Target, a Paracoccus protein containing a SecDF P1 head subdomain: MSLIRPIIAGAMTLLALVSPAMAETLNLRVTGGQISDSGDTLNVELARQSQRDFATFTQLHVGQRMAIMLDDKVLISPMLRGPIFASSGQLSLPLLLSPEEVVALRDRLGSGKLFLRVTAPAQ

Starting nanobody: EVQLVESGGGLVQAGGFLRLSCELRGSTFSNYYMAWFRQAPGKEREFVAGMNTYTDYAEFVKGRFTISRDNAKSTVYLQMSSLKPEDTAIYFCARSLTNFFTSDEIYFKYWGRGTQVTVSS

A model of the two together, with the target as the first chain:
């Protein structure tokens, strides 16, 4: 006679509780910038509130890997070892875009409507 | 043209010390993340230390090496102490594409030629 098999609450709870980690997202408003002559570096200027938010976000996520994205493209995914302060309000980021994408990006850099998206695992 | 010029390598006894220097020429120095990497014979190049506002160290050098910079001289330094034979390598200075920390060498565009450090037992 098999004992009543408890539905292993641990196993069922494990499956029910194993969900994707939630990502925290921060949007950074870009107020200006330029692309290097070689096309491999994006230099952006951040709105003042975005500079403060970025420092706070990166400090909260020390020890985690962050991604900085333009639209749906990951530009860089560094491990955070301390807060990042955008010195003089500027970030320098690696960039690999087609010539057509570069032209479109230049028009957007000065518009005040461009955002970078930053993600990290939820605390 | 961006150039990185390392100096200060040499032969030293175990337990000794050296100071490496890296001068950045042809670029603005003060806003970019700078790092030292090293490569021992037959091994892959590995991150040693880096800085912009904050300093970062690989675990294998913690407490023995100190990175610093002098913005007026466009120079980054690596003060090396308690040297071990395992520290024998070519040491490379590199400038990141970013103005913040990364240890992934793929984000470093500009590299010096390296300076040899040899630690005898």
């Amino acid at each position: 006679m098999s004992l009543i098999r408890p539905i292993i609450a641990g196993a069922m709870t494990l499956l029910a509780l194993v969900s994707p980690a939630m990502a925290e997202t921060l949007n950074l408003r870009v107020t200006g910038g330029q692309i290097s002559d070689s096309g491999d570096t994006l230099n952006v200027e951040l709105a003042r509130q975005s500079q403060r938010d970025f420092a706070t976000f990166t400090q909260l996520h020390v020890g985690q890997r962050m991604a900085i994205m333009l639209d749906d493209k990951v530009l860089i995914s560094p491990m955070l070892r301390g807060p990042i302060f955008a010195s003089s309000g500027q970030l320098s980021l690696p960039l690999l875009l087609s010539p057509e994408e570069v032209v479109a990006l230049r028009d957007r850099l000065g518009s005040g409507k461009l955002f970078l998206r930053v993600t990290a695992p939820a605390q | 043209e961006v150039q990185l010029v390392e100096s200060g390598g040499g032969l030293v006894q175990a337990g000794g010390f050296l100071r490496l220097s890296c001068e950045l020429r042809g670029s603005t120095f003060s806003n970019y993340y700078m790092a030292w990497f090293r490569q021992a014979p037959g091994k892959e190049r590995e991150f040693v230390a880096g800085m912009n506002t904050y300093t970062d160290y690989a675990e294998f050098v913690k407490g023995r090496f100190t990175i610093s910079r002098d913005n007026a001289k466009s120079t980054v330094y690596l003060q090396m102490s308690s040297l071990k034979p395992e520290d024998t390598a070519i040491y490379f200075c590199a400038r990141s594409l970013t103005n913040f920390f990364t240890s992934d060498e793929i984000y470093f565009k500009y590299w010096g030629r390296g300076t040899q450090v040899t630690v005898s037992s």

Residues are numbered sequentially along each chain, not by an antibody scheme. The site combined the target's strand from Gln90 to Pro94 with a hydrophobic patch formed by Ile76, Pro78, Ile84, Leu91 and Leu93. Around these lay the target's Phe85 and its charged Asp40, Arg65 and Arg81. The nanobody met this surface mostly through CDR3, with some help from CDR2. All structures were computed, and each outcome comes from comparing modelled interfaces rather than from measurement.

Every variant was built on and compared with the best design so far, the template. The first was Y54R+S96G. In CDR2, Tyr54 lay against the target's Phe85, while Ser96 in CDR3 had no lasting contact. Predicted binding was about the same, and the template stayed. Arg54 only grazed Phe85 and Gly96 found no partner, which suggests that the meeting of the two rings contributed little.

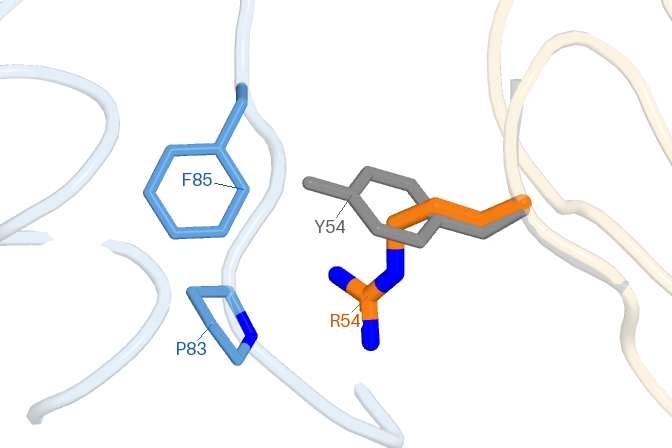
Y54R beside target Pro83 and Phe85, with the old binder laid onto the new pose; in the close-ups, old side chains are gray, new ones orange and target residues blue. Each close-up shows one of several predicted models, with close polar atoms joined by dashes; only those that persist from model to model count as bonds in the text.

F100M replaced a CDR3 ring that sat among the target's Ile76, Pro78, Ile84, Leu91 and Leu93. This variant was a poorer predicted binder. Met100 kept Ile76 and Ile84 and reached the target's Ile68, but gave up the rest. The binder's Thr98 gained contacts with target Ile76 and Ser92, while its Asp104 lost a salt bridge to target Arg65. A slim, flexible chain probably covered the patch less well than a broad ring.

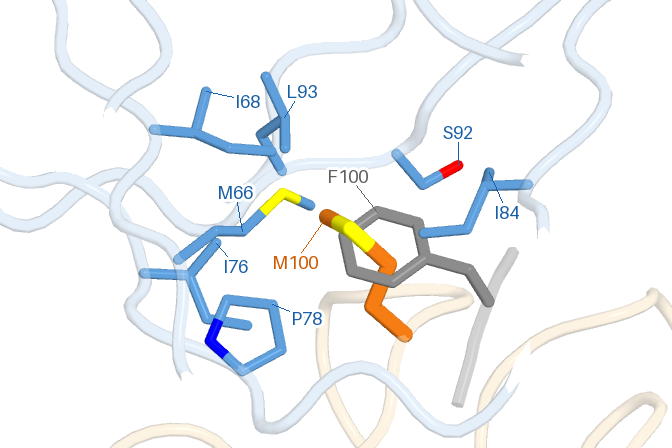
F100M among target Met66, Ile68, Ile76, Pro78, Ile84, Ser92 and Leu93.

Y32L+F101W changed Tyr32 in CDR1, which brushed the target's Asn43 and Ser92, and Phe101 in CDR3, which rested on its Met79 and Arg81. The variant was expected to bind about as well as the template and was not kept. Leu32 lost touch with the target, whereas Trp101 spread further, onto target Leu80 and Ile84. Either the added surface was worth little or the two replacements offset each other.

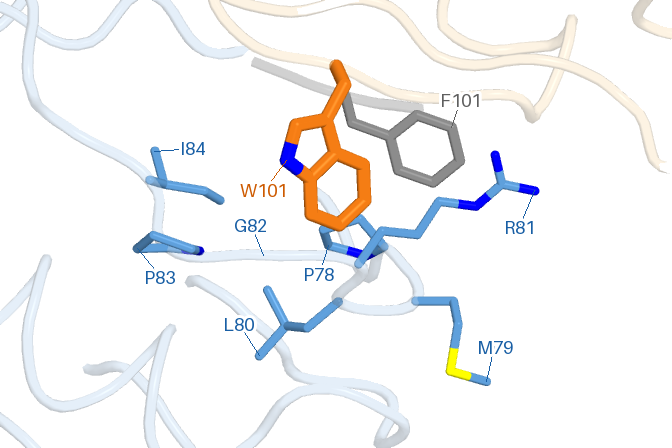
F101W with the target stretch from Pro78 to Ile84.

N99R+K109S altered two polar CDR3 residues. Asn99 hydrogen-bonded to the target backbone at Gln90 and Ser92 and lay against Leu91 and Ser92, while Lys109 formed a salt bridge with target Asp40. The variant was predicted to bind far worse. It could not be placed reliably on the target, so its contacts are unknown. Arginine may be too long to fit against the strand, and serine cannot replace the charge pair, but the two effects cannot be separated.

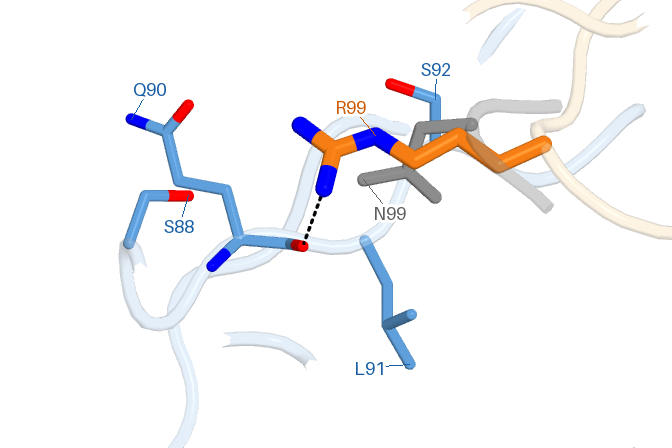
N99R with target Ser88, Gln90, Leu91 and Ser92.

In T98N+F100Y, the original Thr98 lightly touched the target's Ile76, Ser92 and Pro94, and Phe100 occupied the hydrophobic patch. The result was a far poorer predicted binder, with no dependable binding geometry. Burying a tyrosine hydroxyl among aliphatic side chains would plausibly be costly, although Asn98 may share the responsibility.

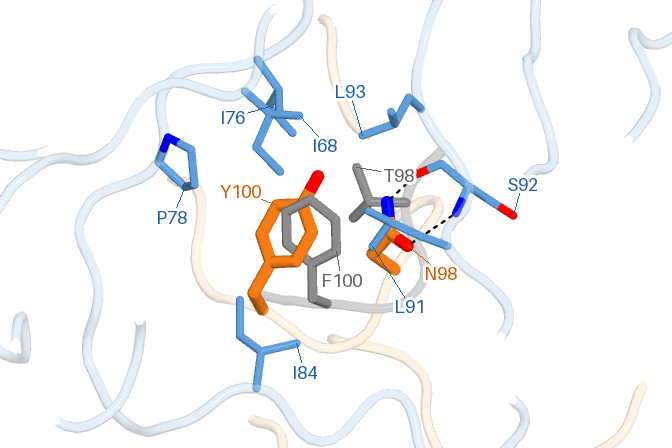
T98N+F100Y with target Ile68, Ile76, Pro78, Ile84, Leu91, Ser92 and Leu93.

N31E+Y32S fell in CDR1, where Asn31 skimmed the target's Ser87 and Gln90, and Tyr32 its Asn43 and Ser92. This was expected to be a weaker binder. Glu31 just reached target Ser87 and Ser88, and Ser32 held no contact. Such faint contacts do not readily explain the decline.

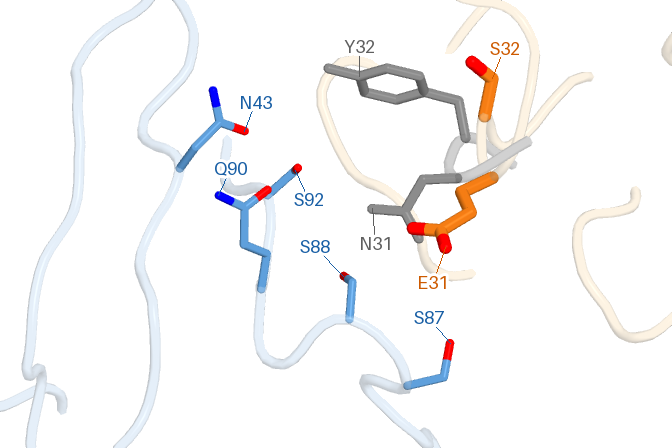
N31E+Y32S near target Asn43, Ser87, Ser88, Gln90 and Ser92.

Y32F+N99S removed the hydroxyl from the lightly engaged Tyr32 and shortened Asn99, the residue bonded to the target backbone at Gln90 and Ser92. The variant was predicted to bind worse. Phe32 settled on target Ser92, and Ser99 still bonded to that residue's backbone, but no longer reached Gln90 or Leu91. The binder's Tyr54 and Thr98 gained contacts, while its Asp104 parted from target Arg65 and its Tyr107 from target Ile76. Serine may be too short to hold the strand as asparagine did, though it was not tested alone.

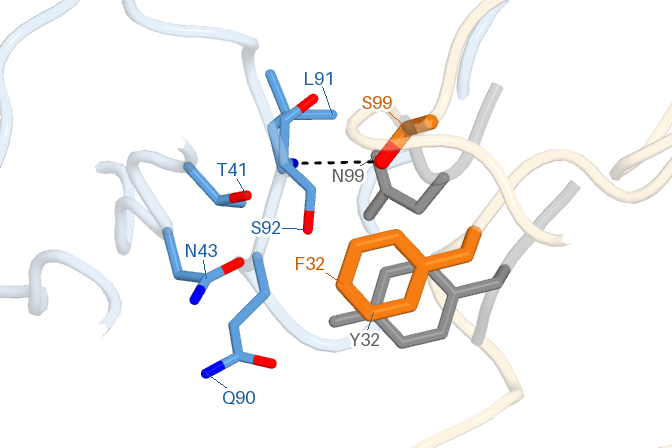
Y32F+N99S with target Thr41, Asn43, Gln90, Leu91 and Ser92.

Y54T+Y107M exchanged two tyrosines, Tyr54 on the target's Phe85 and, in CDR3, Tyr107 on its Ile76 and Pro94. A far weaker binder was predicted. Thr54 made no stable contact, and Met107 kept Ile76 but traded Pro94 for Pro78, while the binder's Tyr32 picked up target Thr41. Since position 54 had already tolerated losing its ring, position 107 seemed the likelier cause.

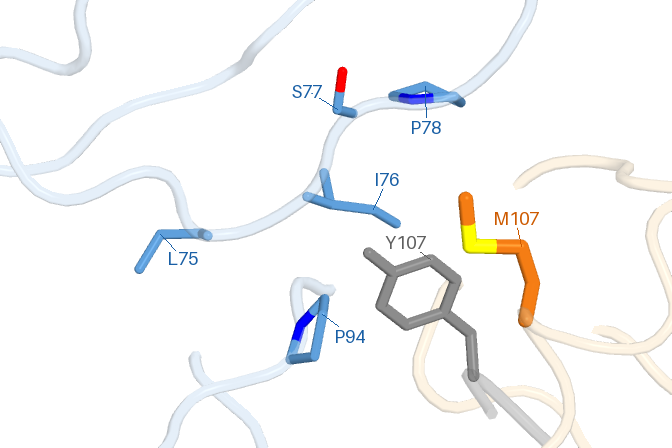
Y107M against target Leu75, Ile76, Ser77, Pro78 and Pro94.

N31Q+Y107F lengthened Asn31, which just touched target Ser87 and Gln90, and took the hydroxyl off Tyr107, which lay on target Ile76 and Pro94. This variant was predicted to bind far worse. Gln31 lost contact, while Phe107 kept both partners and added target Pro78. Elsewhere, the binder's Asn99 no longer pressed against target Leu91 and Ser92, nor its Phe100 against Ile76. The hydroxyl may help seat CDR3 as a whole, but an effect of Gln31 cannot be excluded.

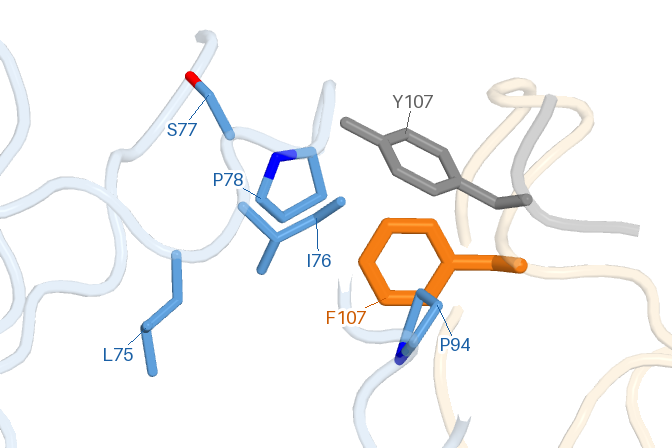
Y107F against target Leu75, Ile76, Ser77, Pro78 and Pro94.

Y54A cut the ring that leaned on the target's Phe85 back to a methyl group. Predicted binding hardly changed, and the template was retained. Ala54 had no persistent contact, so this single replacement gave the clearest sign that the ring was dispensable.

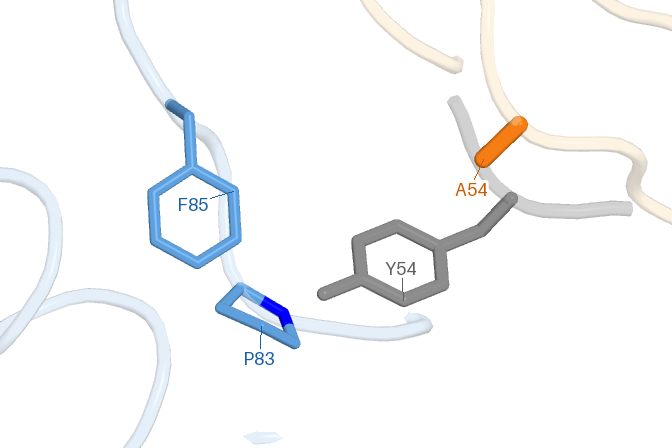
Y54A near target Pro83 and Phe85.

F101L+T102V involved neighbours in CDR3: Phe101 lay on the target's Met79 and Arg81, and Thr102 had no regular partner. The variant was a better predicted binder and became the template. Leu101 kept only Arg81, and Val102 brushed target Ile76 and Pro78. Exchanging threonine's hydroxyl for a methyl may suit the edge of the hydrophobic patch, or leucine may let the loop settle more easily; neither was tested separately.

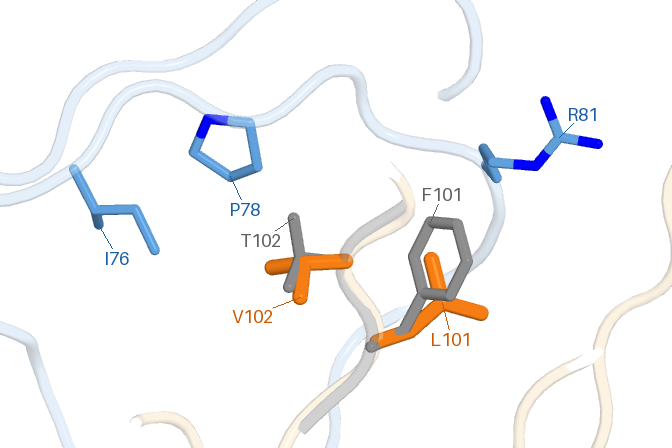
F101L+T102V with target Ile76, Pro78 and Arg81, the old binder laid onto the new pose.

D56T+F100L was made on this template, in which Asp56 of CDR2 formed a salt bridge with target Arg81, and Phe100 touched target Ile76, Ile84, Leu91 and Leu93. It was expected to be a far weaker binder. Leu100 fell short of Leu93 and Thr56 scarcely reached Arg81. The binder's Leu101 also left that arginine, although its Ser103 gained a hydrogen bond to it. An underfilled patch would agree with the methionine result, but the lost charge could matter too.

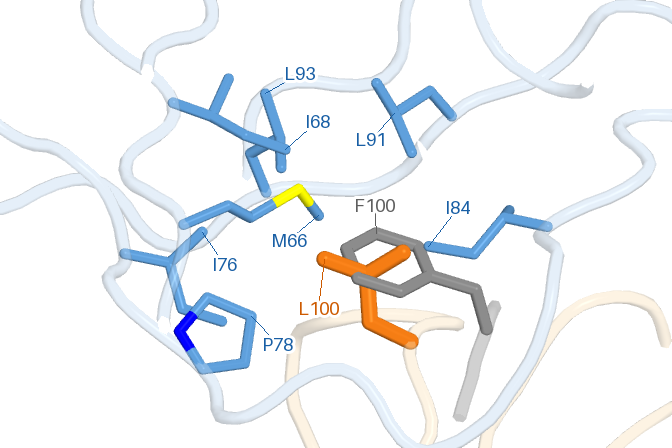
F100L among target Met66, Ile68, Ile76, Pro78, Ile84, Leu91 and Leu93.

Y54R+F108Y changed Tyr54, still on the target's Phe85, and Phe108, a CDR3 residue with no sustained target contact. The variant was predicted to bind better, and both replacements were carried forward. Arg54 lay against Phe85, Tyr108 stayed off the target, and the binder's Asp56 lost its salt bridge to target Arg81. These contacts do not explain the gain. Y54R had earlier appeared neutral, which hints at an indirect effect of Tyr108 on the loop, but both the template and the accompanying replacement differed then.

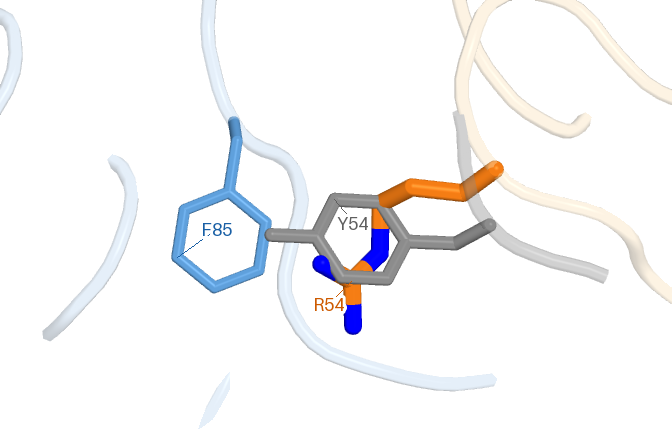
Y54R beside target Phe85.

R95H+Y110F altered the two ends of CDR3, where Arg95 made no consistent contact and Tyr110 hydrogen-bonded to the target's Asp40. Expected binding stayed level with the template, and the pair was not adopted. Neither new residue engaged the target. The hydrogen bond was apparently expendable, perhaps because water could take its place.

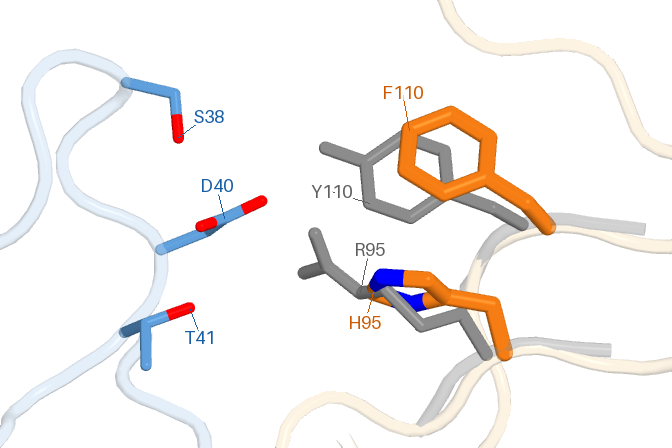
R95H+Y110F with target Ser38, Asp40 and Thr41.

L97Y replaced a CDR3 leucine that rested on the target's Pro94. This was expected to be a stronger binder, and it became the template. Tyr97 kept Pro94 and also lay against target Asp40. As the only replacement it accounts for the gain, probably because the longer, flat side chain spans the strand and the nearby loop.

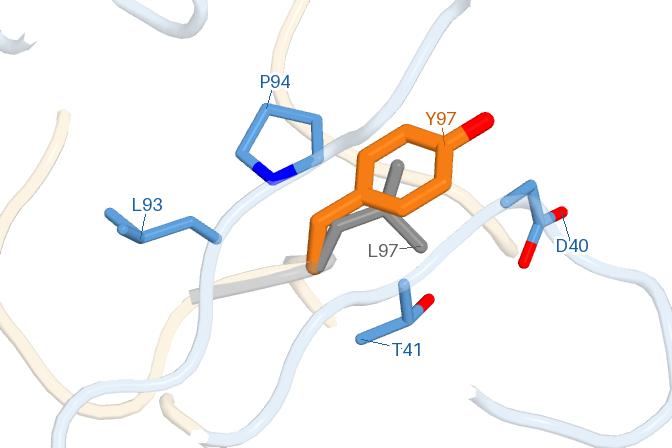
L97Y with target Asp40, Thr41, Leu93 and Pro94.

The best design overall carried Y54R+L97Y+F101L+T102V+F108Y. It was predicted to bind far better than the starting nanobody, and its interface was modelled with confidence.

Final sequence: EVQLVESGGGLVQAGGFLRLSCELRGSTFSNYYMAWFRQAPGKEREFVAGMNTRTDYAEFVKGRFTISRDNAKSTVYLQMSSLKPEDTAIYFCARSYTNFLVSDEIYYKYWGRGTQVTVSS

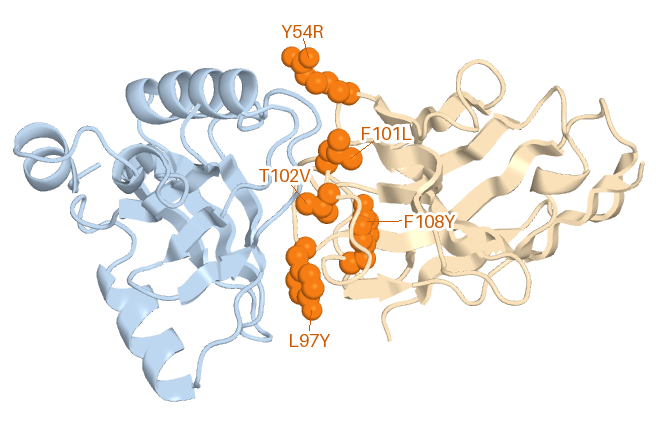
The whole final complex, with the target pale blue, the binder pale orange and the side chains that differ from the start as orange spheres.

The predictions favored a binder whose CDR3 both filled the hydrophobic patch and held the adjoining strand. That meant phenylalanine at 100 against target Ile84, Leu91 and Leu93, and asparagine at 99 bonded to the target backbone at Gln90 and Ser92. Tyrosine was favored at 97, across target Asp40 and Pro94, and at 107, where in the final model it lay on target Ile76 and bonded to the backbone of Ser77. The aliphatic pair Leu101 and Val102 suited the target's Arg81 and Pro78. Salt bridges from the binder's Asp104 and Lys109 to target Arg65 and Asp40 were retained, though neither was tested alone.

Binder positions 54 and 110 were tolerant, and extra bulk at 101 brought no evident benefit. The predictions argued against methionine at 100. On the less direct evidence of paired replacements, they also disfavored leucine or tyrosine there, arginine or serine at 99, giving up Tyr107, and replacing Asn31, which in the final model hydrogen-bonded to target Ser87 and Gln90.